The target is a DNA-binding transcriptional regulator of the ArsR family, from Bacteroidota.

Target sequence: MENSKHNLEESINLKFFLTLFEPVRFELVKHLADGKERSIKEIAENFPQDRSVISRHLEQLQTQGIVVKEKRSRHTFYTLDCELITQHVEKTAKSLRDLMNIHTTD

Starting binder: DDDDDDDDDDFDDDDDEFEELLEEAEEIMDSSSNIETKLAVITELLKMLKRMKRRRKKRGNKRKFFKLLFVLAMLLRKLFKQLLDYLEEQ

Predicted structure:
């Protein structure tokens, strides 16, 4: 039973989903969901939190690969990595199906 | 000559039906339905997501794609919480 819980946690990237669904971080992700890159200044202008708080959340998102950070000159820009988010969603759904053994053969 | 009557398609009928589908999926996920039914809902949404990803143009369809993606991620989190709750009751 210990191995089953450990395997479930390894099969499902829980840290990715916990990072994504923190309320402030999820609003940031929805703000970036048009696919346009934005500087930290542009992002912060649309949120009530301090710029330092937003920067910290963006760093946590970037660590999980949810956003991509790109430095150009003296400015830092963020965009969503929609491909990586999709891969996590697809992998998690496959892992849940496999673990629940709902599809025995197909 | 009423072929410019694109109001049905441009009238966002597609958007309303899309939103209703997502709301129905969430209702099923919050219901007492069994896990197999909830996984079937996830599976159908994943098929839709893959189709939208391949045929997505870089305009308004980007927002629909991301909305479906985030709803799907939220439904997966709900299902995962339900599984954890089951294990905790053991």
């Amino acid at each position: 039973m210990e191995n089953s819980k450990h395997n479930l946690e390894e099969s499902i990237n829980l840290k990715f989903f916990l990072t994504l669904f923190e309320p402030v971080r999820f609003e940031l992700v929805k703000h970036l969901a048009d696919g346009k890159e934005r500087s930290i200044k542009e992002i912060a202008e649309n949120f009530p939190q301090d710029r330092s708080v937003i920067s910290r959340h963006l760093e946590q998102l970037q660590t999980q690969g949810i956003v991509v950070k790109e430095k150009r000159s003296r400015h830092t820009f963020y965009t969503l990595d929609c491909e990586l988010i999709t891969q996590h969603v697809e992998k998690t759904a496959k892992s849940l199906r496999d673990l629940m053994n709902i599809h025995t053969t197909d | 000559d009423d072929d410019d009557d694109d109001d049905d398609d441009d009238f966002d009928d597609d958007d309303d039906e899309f939103e209703e589908l997502l709301e129905e999926a969430e209702e099923i996920m919050d219901s007492s339905s069994n896990i197999e039914t909830k996984l079937a809902v996830i599976t159908e949404l994943l098929k839709m997501l893959k189709r939208m990803k391949r045929r997505r143009k870089k305009r308004g369809n980007k927002r629909k794609f991301f909305k479906l993606l985030f709803v799907l991620a939220m439904l997966l989190r709900k299902l995962f919480k339900q599984l954890l709750d089951y294990l905790e009751e053991q």

All structures and effects on binding described here were computed, and none has been tested experimentally.

## Round 1

Leu49→Phe/Arg63→Met/Met74→Ile/Leu79→Phe sharply weakened predicted binding. In the starting binder's third helix, Met74 had rested on target Phe21 and Leu79 on target Leu96, while Leu49, in the second helix, grazed target Thr86. The variant could not be placed reliably, so no single replacement could be blamed.

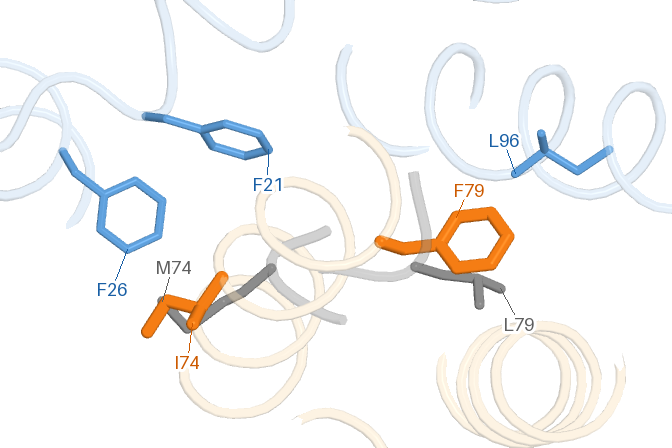
Met74→Ile and Leu79→Phe near target Phe21, Phe26 and Leu96, with old side chains gray, new ones orange and target residues blue. In every panel, a dashed line is a polar contact in that particular model; the text follows the consensus of the predictions, so the two can differ.

## Round 2

Lys47→Ala brought no appreciable change in predicted affinity. Neither side chain at this second-helix position engaged the target consistently, and the starting design remained the incumbent.

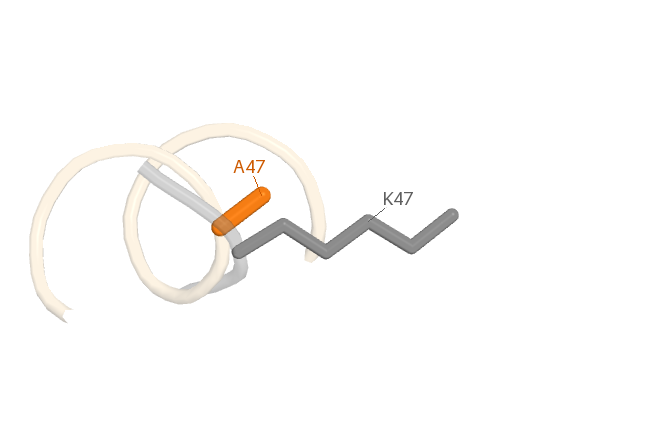
Lys47→Ala, with no target residue close enough to draw.

## Round 3

Leu72→Phe/Leu76→Glu/Leu83→Arg/Leu87→Gln had a far looser predicted hold than the incumbent. Along the binder's third helix, Leu72 and Leu76 had covered target Val89, Leu76 also reached target Thr92 and Ala93, and Leu83 met target Leu96. No credible complex emerged. Putting charges against this greasy surface was a plausible cause, though the replacements were not separated.

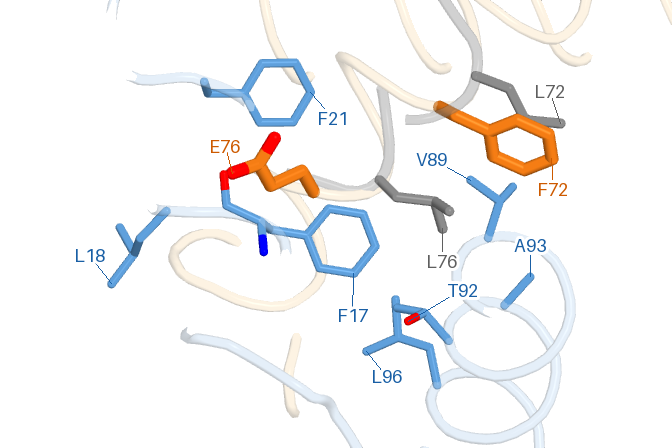
Leu76→Glu and Leu72→Phe, overlaid on the earlier pose, near target Phe21, Val89, Thr92 and Ala93.

## Round 4

Once Arg63→Phe was made, the modelled interaction was weaker. Neither residue at this third-helix position kept a stable contact with the target, so the contacts left the loss unexplained.

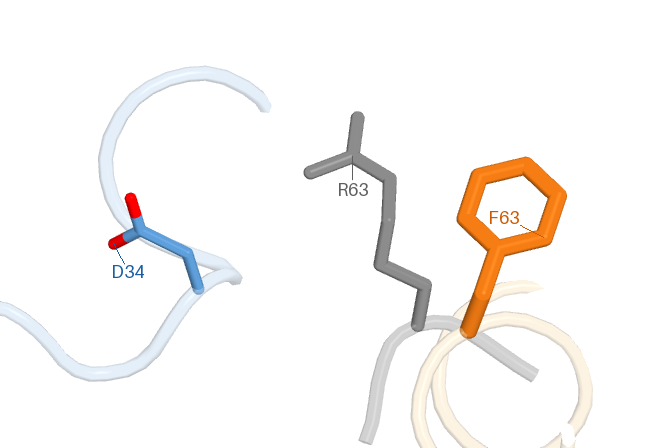
Arg63→Phe near target Asp34.

## Round 5

The Asp13→Ala/Ile35→Met/Leu69→Val/Phe70→Leu variant, modelled with the target, seemed to bind about as well as the incumbent and was not kept. Binder position 13, in the first helix, stayed out of contact, and Met35 took over Ile35's place on target Met100. The shorter Val69 kept target Ile85 and gained Cys82 but gave up Thr86 and Val89. Leu70 held target Val29, trading Phe26 and Ala33 for Lys30. These sites apparently tolerated some hydrophobic reshuffling.

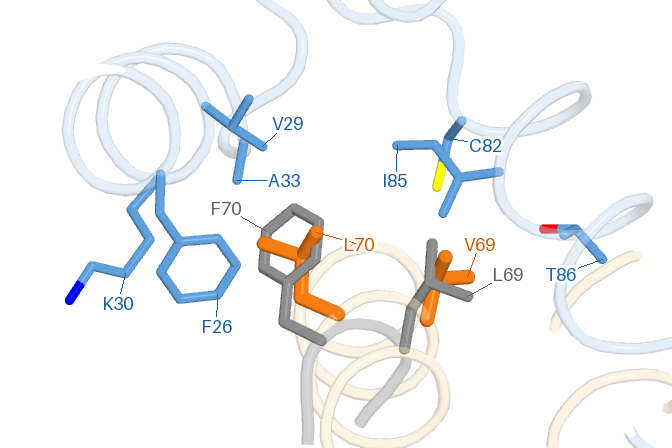
Phe70→Leu and Leu69→Val near target Phe26, Val29, Lys30, Cys82 and Ile85.

## Round 6

Thr43→Glu greatly strengthened predicted binding and gave a new incumbent. Threonine, in the binder's second helix, had made no lasting contact, whereas the longer, negatively charged glutamate formed a salt bridge with target Arg97. Binder Glu36 paired with that arginine too, and binder Leu87 settled against target His103. The gain probably came from adding charge complementarity beside the hydrophobic interface.

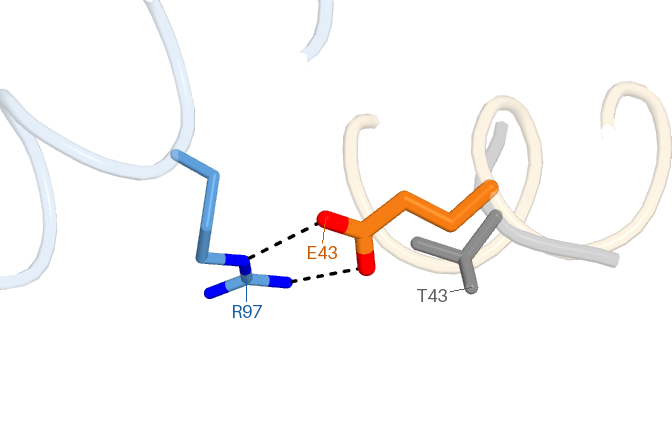
Thr43→Glu beside target Arg97.

## Round 7

Glu36→Ala/Phe70→Leu/Leu72→Ile/Leu83→Tyr left predicted affinity about level, and the incumbent stood. Ala36 lost the salt bridge to target Arg97, and Leu70 retained target Val29 but not Phe26 or Leu80. Ile72 still covered target Val89, while Tyr83 exchanged target Leu99 for Leu8, Leu96 and Met100. Gains and losses may have cancelled.

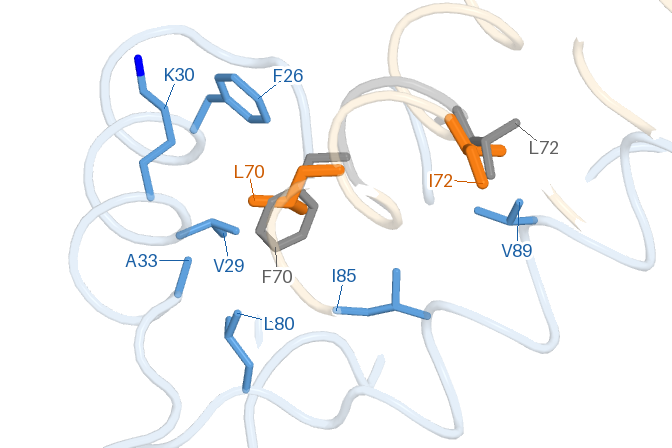
Phe70→Leu and Leu72→Ile near target Phe26, Val29, Leu80 and Val89.

## Round 8

With Leu49→Met, the binder's predicted hold was much looser. Methionine lay against target Thr86, which leucine had only brushed. New contacts appeared elsewhere, but binder Leu69 lost target Thr86 and Val89, and binder Phe70 lost target Val29. The longer side chain may have improved its own contact by unseating the third helix.

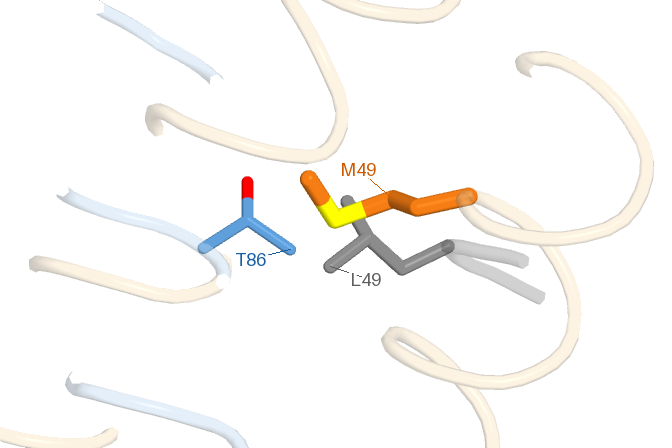
Leu49→Met beside target Thr86.

## Round 9

Met74→Pro badly undermined the modelled interaction. Methionine had lain on target Phe21, whereas proline merely skimmed target Phe26, and binder Leu69 came off target Thr86. Proline cannot donate a backbone hydrogen bond, so it probably strained the third helix as well as removing a hydrophobic contact.

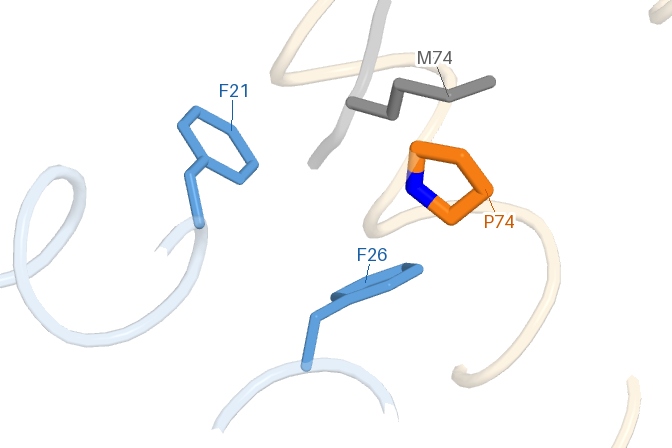
Met74→Pro near target Phe21 and Phe26.

## Round 10

In the modelled complex, Ala73→Gly appeared to be a much weaker binder. Alanine's methyl group had fitted against target Phe17 and Phe21, and glycine scarcely reached Phe21. The likely costs were a gap beside these rings and a more flexible third helix.

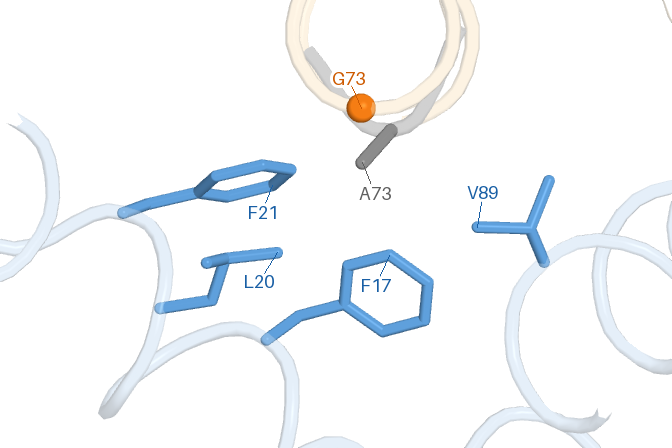
Ala73→Gly near target Phe17, Leu20, Phe21 and Val89.

## Round 11

Phe66→Tyr strengthened predicted binding and was carried forward. This third-helix ring kept its contacts with target Ala33, Leu80 and Cys82, and binder Phe70 picked up target Leu20. The hydroxyl may suit the polar neighborhood of the target's Asp34 loop, but no new hydrogen bond appeared to explain the gain.

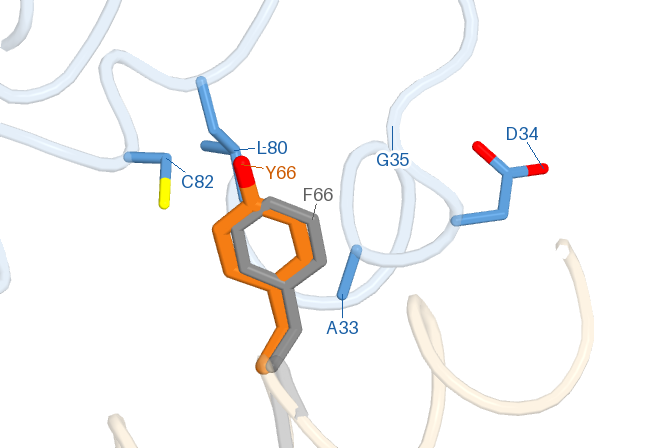
Phe66→Tyr near target Ala33, Asp34, Gly35, Leu80 and Cys82.

## Round 12

Lys53→Val/Leu69→Tyr/Ala73→Met/Phe80→Met produced a large loss in predicted affinity. Val53 gave up a marginal contact with target Cys82 and Glu83. Tyr69 hydrogen-bonded to target Thr86 and the Cys82 backbone but left Val89, while Met73 spread across target Leu20, Phe21, Phe26, Ile85 and Val89. Met80 reached target Phe17 but abandoned Leu8, Ile12 and Leu14. A salt bridge the incumbent had acquired between binder Arg63 and target Asp34 also disappeared. Crowding at 69 and 73, or the lost ring at 80, may have outweighed the new contacts.

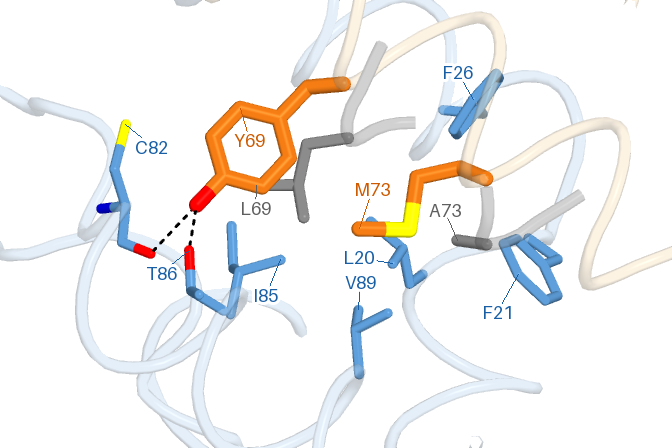
Ala73→Met and Leu69→Tyr near target Phe21, Phe26, Cys82, Thr86 and Val89.

## Round 13

Leu83→Lys gave a far looser predicted hold. Leucine had sat against target Leu99, and with lysine no dependable binding arrangement was found. Arginine here had accompanied the same result in round 3, while tyrosine was tolerated in round 7, suggesting that this hydrophobic patch accepts bulk more readily than positive charge.

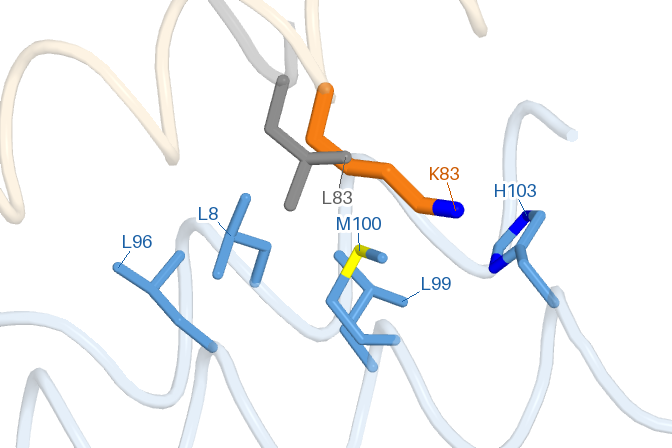
Leu83→Lys, overlaid on the earlier pose, near target Leu8, Leu96, Leu99 and Met100.

## Round 14

After Glu36→Asp, the modelled interaction was essentially preserved, and the incumbent stayed. The shorter acid still reached from the binder's second helix to target Arg97, so side-chain length seemed to matter little here.

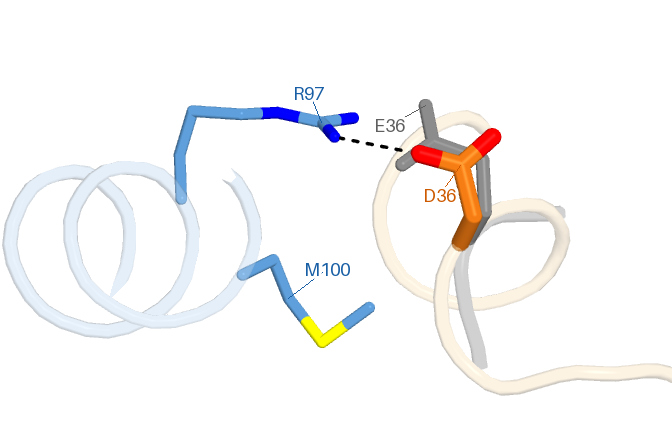
Glu36→Asp near target Arg97 and Met100.

## Round 15

Modelled with the target, Leu69→Phe looked like a far weaker binder. Leucine had touched both Ile85 and Val89 of the target, but the ring kept only Ile85. As in round 12, binder Arg63 lost target Asp34 and binder Phe70 lost target Leu20. With valine tolerated earlier, this suggested a site too tight for an aromatic ring.

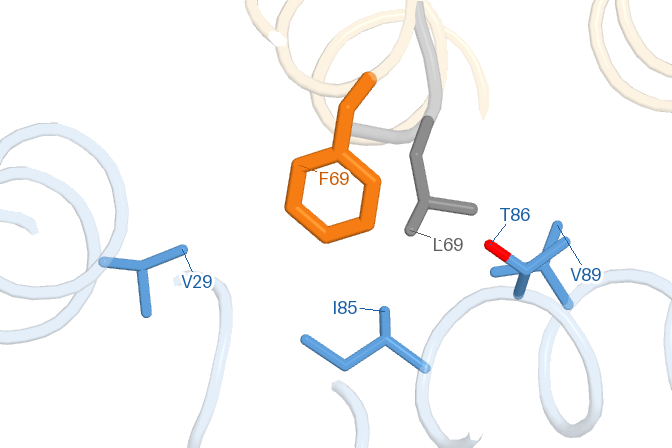
Leu69→Phe near target Val29, Ile85, Thr86 and Val89.

## Round 16

Met52→Leu/Phe70→Leu/Arg77→Phe/Leu84→Ile strengthened predicted binding and became the incumbent. In the third helix, Arg77 had met only target Phe21, whereas Phe77 also engaged Phe17 and Leu18, a natural setting for a hydrophobic ring. Ile84 added target Leu8 and Glu9 to the existing Lys5 contact. Leu70 kept target Phe26 and Val29 and gained Lys30, but lost Leu20, Leu80 and Ile85. Binder position 52 stayed out of contact, and Arg63's salt bridge to target Asp34 was lost. Leu70 had already appeared in two variants that came out level, so Phe77 and Ile84 were the likelier contributors, although neither was tested alone.

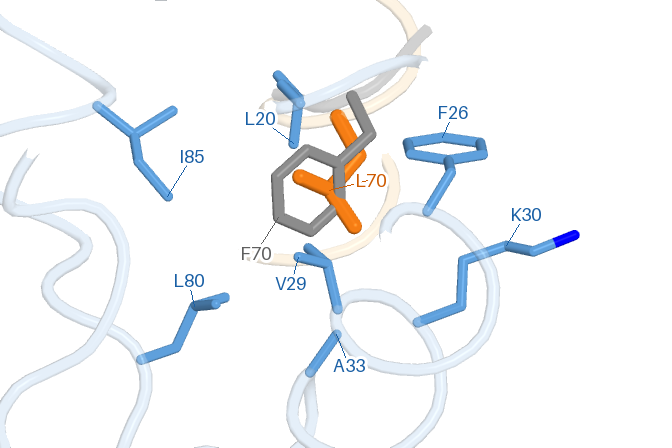
Phe70→Leu near target Leu20, Phe26, Val29, Lys30, Leu80 and Ile85.

## Round 17

Leu46→Val made no real difference to predicted affinity and was not kept. Both second-helix side chains only grazed target Val89, Glu90 and Ala93. A salt bridge appeared between binder Arg56 and target Glu83, without evident benefit.

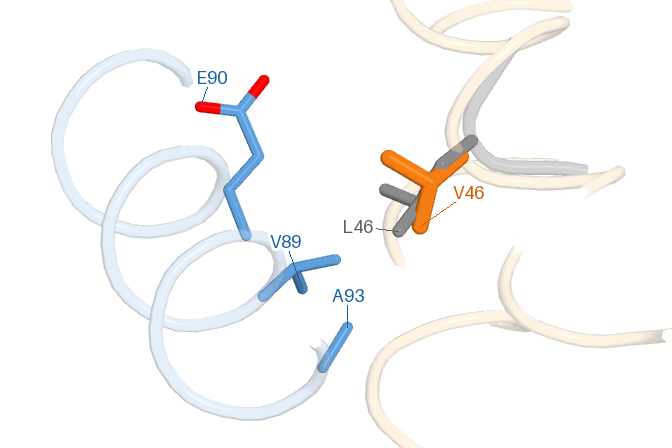
Leu46→Val near target Val89, Glu90 and Ala93.

## What the predictions favor

The best design came from round 16. It carried Thr43→Glu/Met52→Leu/Phe66→Tyr/Phe70→Leu/Arg77→Phe/Leu84→Ile and was predicted to bind far better than the starting design, with a confidently modelled interface.

Final binder: DDDDDDDDDDFDDDDDEFEELLEEAEEIMDSSSNIETKLAVIEELLKMLKRLKRRRKKRGNKRKFYKLLLVLAMLLFKLFKQLIDYLEEQ

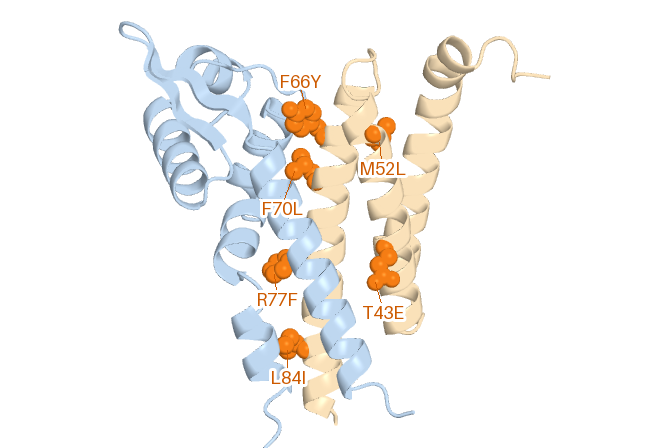
The final complex, with the target pale blue, the binder pale orange and side chains that differ from the start as orange spheres.

The predictions favored a largely hydrophobic third helix, with each side chain sized to its site. Aromatic rings suited binder position 66, where tyrosine lay by target Ala33, Leu80 and Cys82; position 77, on target Phe17, Leu18 and Phe21; and position 80, on target Leu8, Ile12 and Leu14. Aliphatic residues suited 69, 72 and 76 around target Val89, and 79, 83 and 84 against target Leu96, Leu99 and Leu8. Binder Ala73 and Met74 fitted target Phe21, while position 70 accepted leucine or phenylalanine over target Val29.

On the binder's second helix, the models favored hydrophobic residues at 35 and 39 against target Met100, and acids facing target Arg97: above all Glu43, with either glutamate or aspartate at 36. They argued against positive charge at binder position 83, rings at 69 or 63, glycine at 73, proline at 74 and methionine at 49, and against new contacts bought at the expense of the third helix's existing fit.